Interviewer: The target is acyl carrier protein from Actinomyces: MAEQSNDDVLAVITQIVSEESGVDAEDITRSTTFAQDLDVDSLGLLTIATQVEERFGVALDDSLIPTLPTVGALVDLVTAKRA

The starting nanobody, numbered sequentially rather than by an antibody scheme, is: QWQLVESGGGLVQAGGSLRLSCTASGFTVSDNLVAWYRQTAGNEREWVAFIDSYGIIDYAKSVKGRFTISRDNAKNTVYLQMNSLKPEDTAVYYCATIDASEYSEDPRSYWGQGTPVTVSS

The two are predicted to dock like this:
């Protein structure tokens, strides 16, 4: 139980995104776009990022967050910073 | 079989520059997350910079503005241009890729052997 895997990152981020967007977690994948698929705007994405920072203990650059096109991009940021 | 090989490390005076290379085989750097880390003796590895398949780039606060990550897809290589080097940047530098596939039950990270960088005052 001491390890954390990339499955944990994707699963946790998916739940956070599901709560903010109202889209069921099972319908969210790495390729899911924030703007088109989830109708999440920049403010919503910053809200998601804050929850992600708190949950994983990582720092995310506020100027970078609005540029993230997909859930997978956010997963990649967190994954790299936790490795 | 996925491999990464770092090169370009060495001894440099403070204020100087070095360019590190990370050449991949078995996978393409344009389709995968590639990140740089560094480690000093007795400490955990510290994330330095990353570039992913979406073209997202980010840097650790301690190197932002001094280091630049880039990618040459034709050579299947990721670079770390390190400018304005400080003695605190002395470390072994590693590049890595992490398989973050949504279908992977046991994601794997793949690491190079590391390239040492020494910055003298």

Designer: Every structure and outcome here comes from computation, not from measurement.

Interviewer: What happens with F to M at position 50 and D to N at position 58 in the binder's CDR2?

Designer: This is expected to reduce affinity sharply, so the starting design stays. F50 lies against the target's helical D76, L77 and A80, while D58 forms a salt bridge with target K81. The variant has no reliable pose, and either replacement could be responsible.

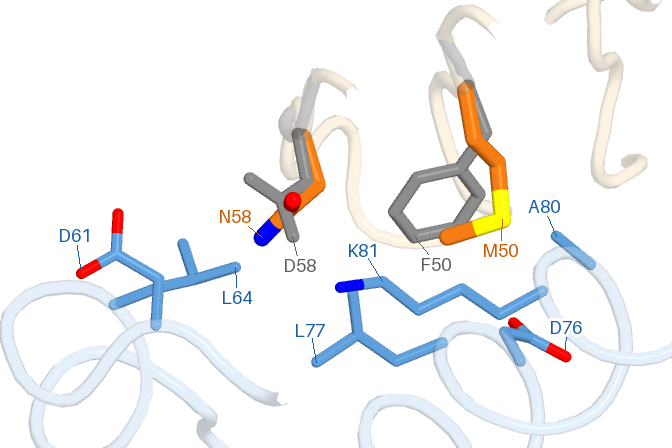
F to M at position 50 and D to N at position 58 near target D76, L77, A80 and K81, with old side chains gray, new ones orange and target residues blue. Here and below, any dashes link polar atoms that lie close in one sampled model; some don't hold up in repeat predictions, and the text doesn't count them.

Interviewer: And D to E at position 31 with I to W at position 98?

Designer: The pair is expected to enhance affinity and is carried forward. Position 31 in CDR1 makes no lasting contact either way. In CDR3, I98 touches target T79, whereas W98 also reaches A83. The larger ring plausibly covers more surface, though its contribution isn't isolated.

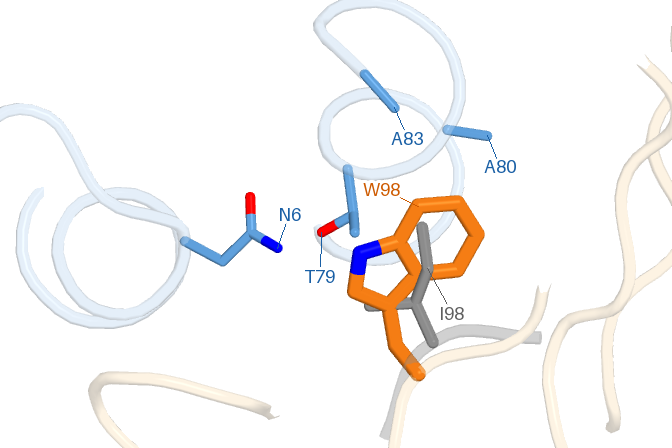
I to W at position 98, with target N6, T79, A80 and A83.

Interviewer: What about A to S at position 100 and P to S at position 107?

Designer: Predicted affinity is enhanced, making this the best design so far. The contacts don't explain why: A100 rests against target R30, which S100 only grazes, and S107 just brushes target S5 where proline has no stable partner.

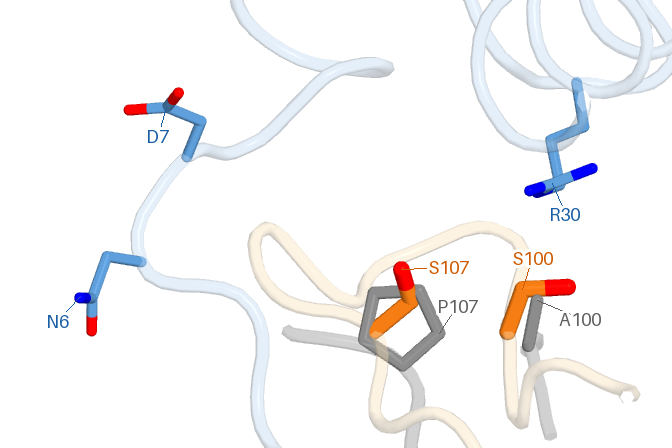
A to S at position 100 and P to S at position 107, with target N6, D7 and R30.

Interviewer: How does D to S at position 58 fare with Y to G at position 110?

Designer: A large reduction in affinity is expected, and neither is kept. Serine cannot reproduce D58's salt bridge to target K81. Y110 has no persistent target contact, but glycine might loosen CDR3. Both explanations are inferences, since the variant cannot be placed reliably.

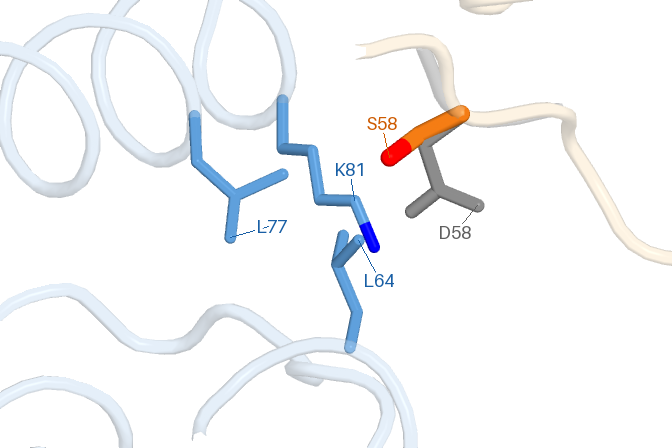
D to S at position 58, with target L64, L77 and K81.

Interviewer: And Y to F at position 54 with S to D at position 100?

Designer: Expected affinity is essentially unchanged, so the best design so far stands. F54 loses tyrosine's hydrogen bond to the target's R30 backbone but touches R30 and still covers T70, G72 and A73. D100 gives up a faint contact with R30. The ring at 54 may matter more than its hydroxyl.

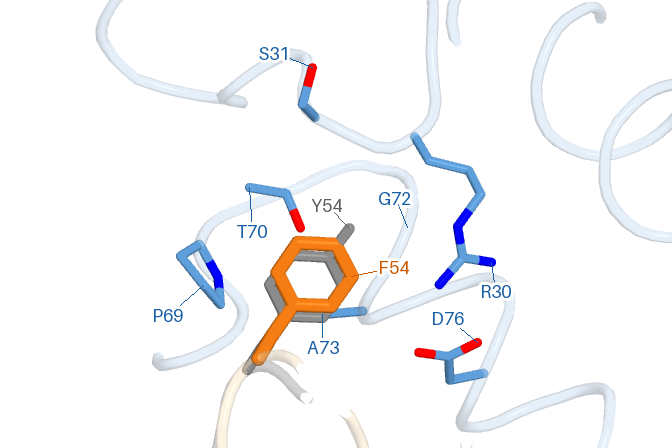
Y to F at position 54, with target R30, T70, G72 and A73.

Interviewer: What follows from E to L at position 102 and S to V at position 109?

Designer: They are expected to reduce affinity greatly and are dropped. Neither CDR3 position holds the target steadily, before or after. The binder's framework W111 loses contact with target A83, which suggests an indirect effect but hardly explains its size.

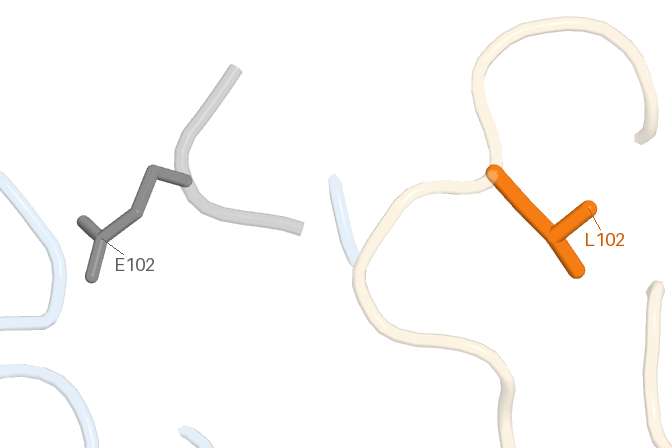
E to L at position 102, with no target residue near enough to draw.

Interviewer: What about L to W at position 33 and E to Y at position 102?

Designer: This variant is expected to enhance affinity and becomes the best design so far. W33 in CDR1 keeps leucine's contacts with target D76, T79 and A80 and adds a hydrogen bond to D76, which its ring NH can donate. The binder's D52 also no longer sits close to D76, perhaps easing repulsion. Position 102 still has no steady partner, so W33 is the likelier contributor.

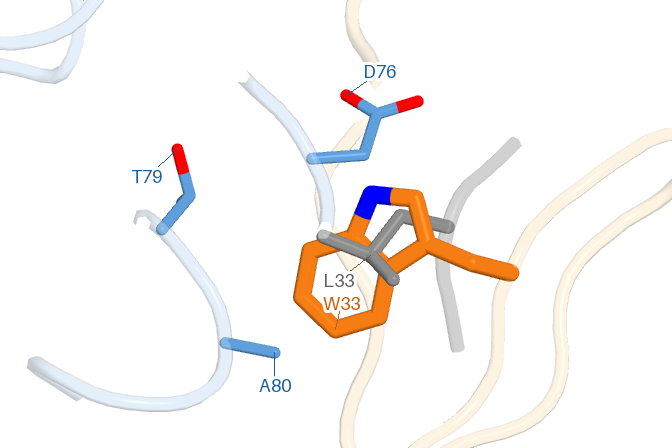
L to W at position 33, with target D76, T79 and A80.

Interviewer: And D to G at position 58 with S to K at position 107?

Designer: Predicted affinity falls steeply, so both are discarded. Glycine removes the side chain that touches target L64 and pairs with K81, while lysine may be too long where S107 meets target N6. No dependable pose emerges to distinguish these possibilities.

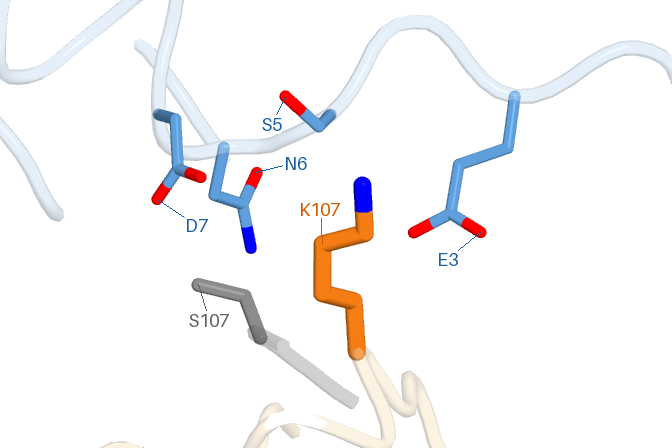
S to K at position 107, with target E3, S5, N6 and D7.

Interviewer: How about I to Y at position 57 and E to H at position 105?

Designer: These are expected to reduce affinity substantially and aren't retained. I57 only skims target L64, and E105 makes a backbone hydrogen bond with target D7 despite their like charges. The variant's placement is uncertain, and those contacts offer no clear cause.

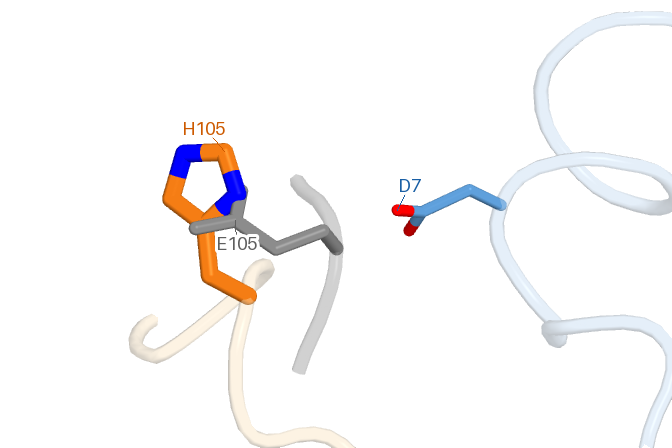
E to H at position 105, with target D7.

Interviewer: What do F to Y at position 50 and D to V at position 106 do?

Designer: They greatly reduce expected affinity, leaving the best design so far in place. D106 scarcely reaches target D7, whereas F50 sits against target D76, L77 and A80. An added hydroxyl might fit poorly there, although no trustworthy pose shows this.

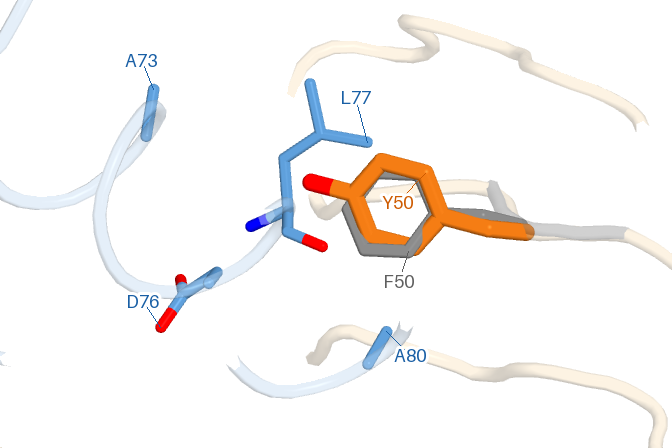
F to Y at position 50, with target A73, D76, L77 and A80.

Interviewer: And D to V at position 52 with E to N at position 105?

Designer: Affinity is predicted to be much lower, and neither stays. D52 lightly touches target A73, and E105 lies beside target D7. Removing negative charge near an acidic surface might seem helpful, yet the variant finds no convincing pose. The contacts leave this unexplained.

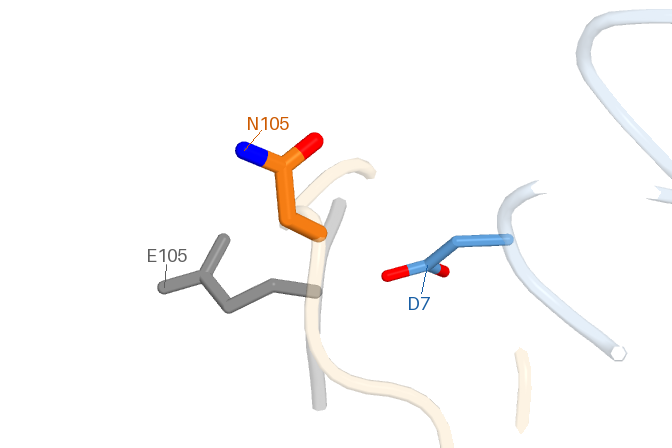
E to N at position 105, with target D7.

Interviewer: What about W to L at position 33 and S to D at position 101?

Designer: This is expected to reduce affinity, so it is set aside. Leucine still touches target D76, T79 and A80, but the hydrogen bond disappears and binder D52 is again close to D76. Position 101 has no stable contact in either form. This supports a role for W33, though again a second replacement accompanies it.

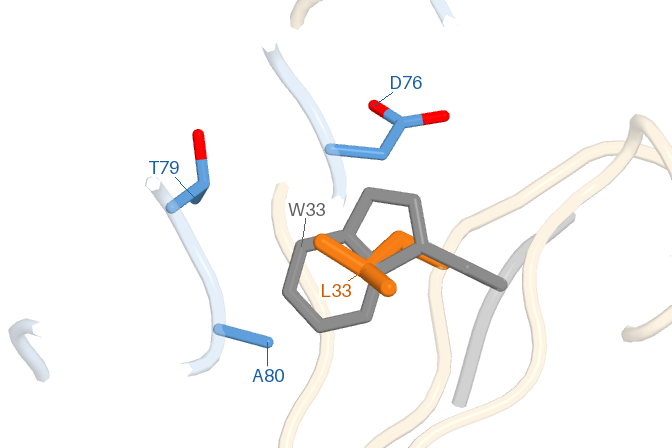
W to L at position 33, with target D76, T79 and A80.

Interviewer: How does F to I at position 50 do with S to G at position 107?

Designer: A steep loss of affinity is predicted, and both are dropped. Branched isoleucine may not match the flat ring's fit against the target helix, and glycine may weaken the contact with target N6. The pose is too uncertain to tell.

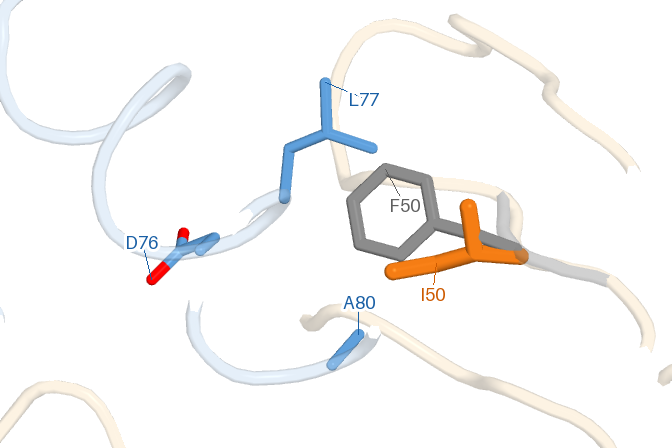
F to I at position 50, with target D76, L77 and A80.

Interviewer: And W to G at position 33 with I to L at position 56?

Designer: The pair is expected to reduce affinity sharply and isn't kept. G33 loses tryptophan's hold on target D76, T79 and A80, and the binder shifts. L56 keeps target L64 and L68 and adds L77, which apparently cannot make up for the missing ring.

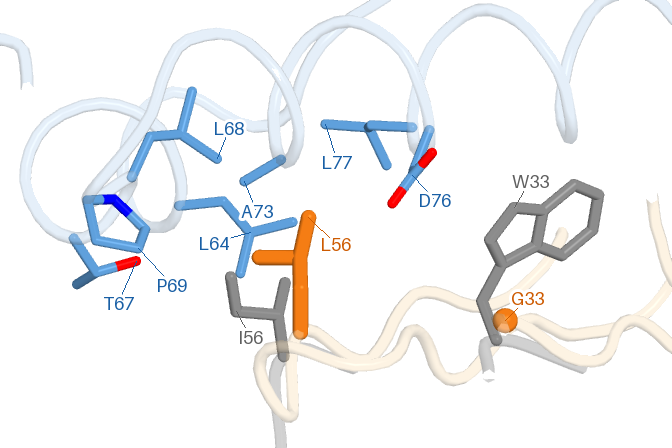
W to G at position 33 and I to L at position 56, with target L64, L68, D76 and L77.

Interviewer: What happens with F to K at position 50 and E to A at position 105?

Designer: Computed affinity is greatly reduced, so neither is adopted. Lysine would put a charge against the target's nonpolar L77 and A80, a plausible cost, while alanine shortens the side chain near target D7. Without a credible pose, their effects remain conjecture.

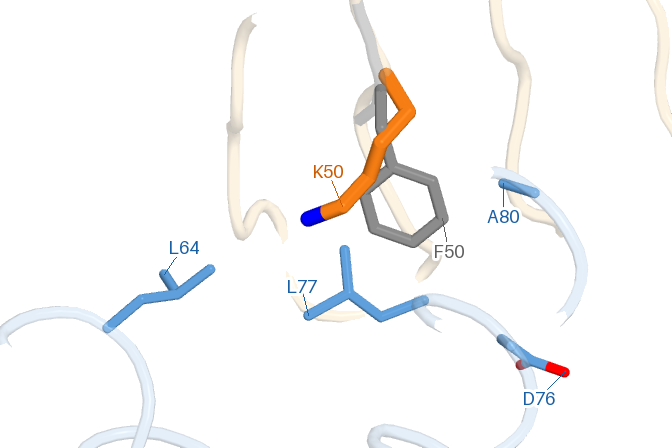
F to K at position 50, with target L64, D76, L77 and A80.

Interviewer: And D to N at position 58 with S to H at position 104?

Designer: This is expected to reduce affinity heavily, and the best design so far holds. S104 only grazes target D7. Asparagine resembles aspartate in size but lacks the charge to pair with target K81. That points toward the salt bridge, although the variant has no settled pose and histidine could contribute.

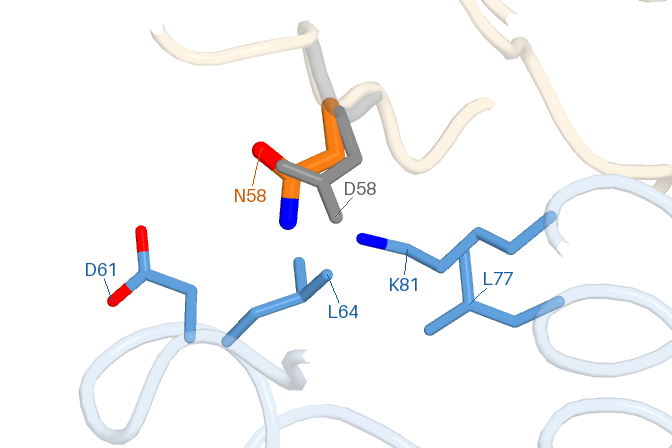
D to N at position 58, with target D61, L64, L77 and K81.

Interviewer: Which design is best overall?

Designer: The one carrying E31, W33, W98, S100, Y102 and S107: QWQLVESGGGLVQAGGSLRLSCTASGFTVSENWVAWYRQTAGNEREWVAFIDSYGIIDYAKSVKGRFTISRDNAKNTVYLQMNSLKPEDTAVYYCATWDSSYYSEDSRSYWGQGTPVTVSS

Its predicted affinity is far above the starting design's, and its interface is modelled with moderate confidence.

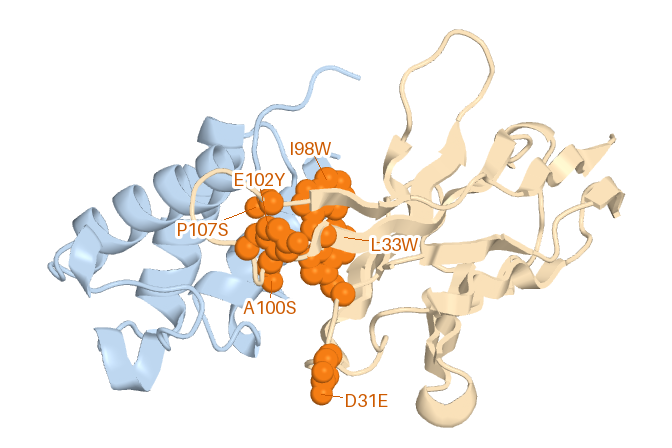
The final complex, with the target pale blue, the binder pale orange and side chains differing from the start as orange spheres.

Interviewer: What does this target want from a binder?

Designer: The predictions favor aromatic side chains along the target's D76 to A83 stretch: W33 with its hydrogen bond to D76, F50 against L77 and A80, and W98 reaching T79 and A83, supported by framework Y37, W47 and W111. Nearby, binder I56 covers target L64 and L68, and position 54 appears to accept tyrosine or phenylalanine. They also favor keeping complementary charges, with binder D58 facing target K81 and binder K64 facing target D61. In CDR3, small polar serines at 100 and 107 meet target R30 and N6.

They argue against shrinking W33 or replacing F50, D58 or E105, even with similar residues. Because replacements come in pairs, these lessons rest on recurring patterns rather than isolated effects.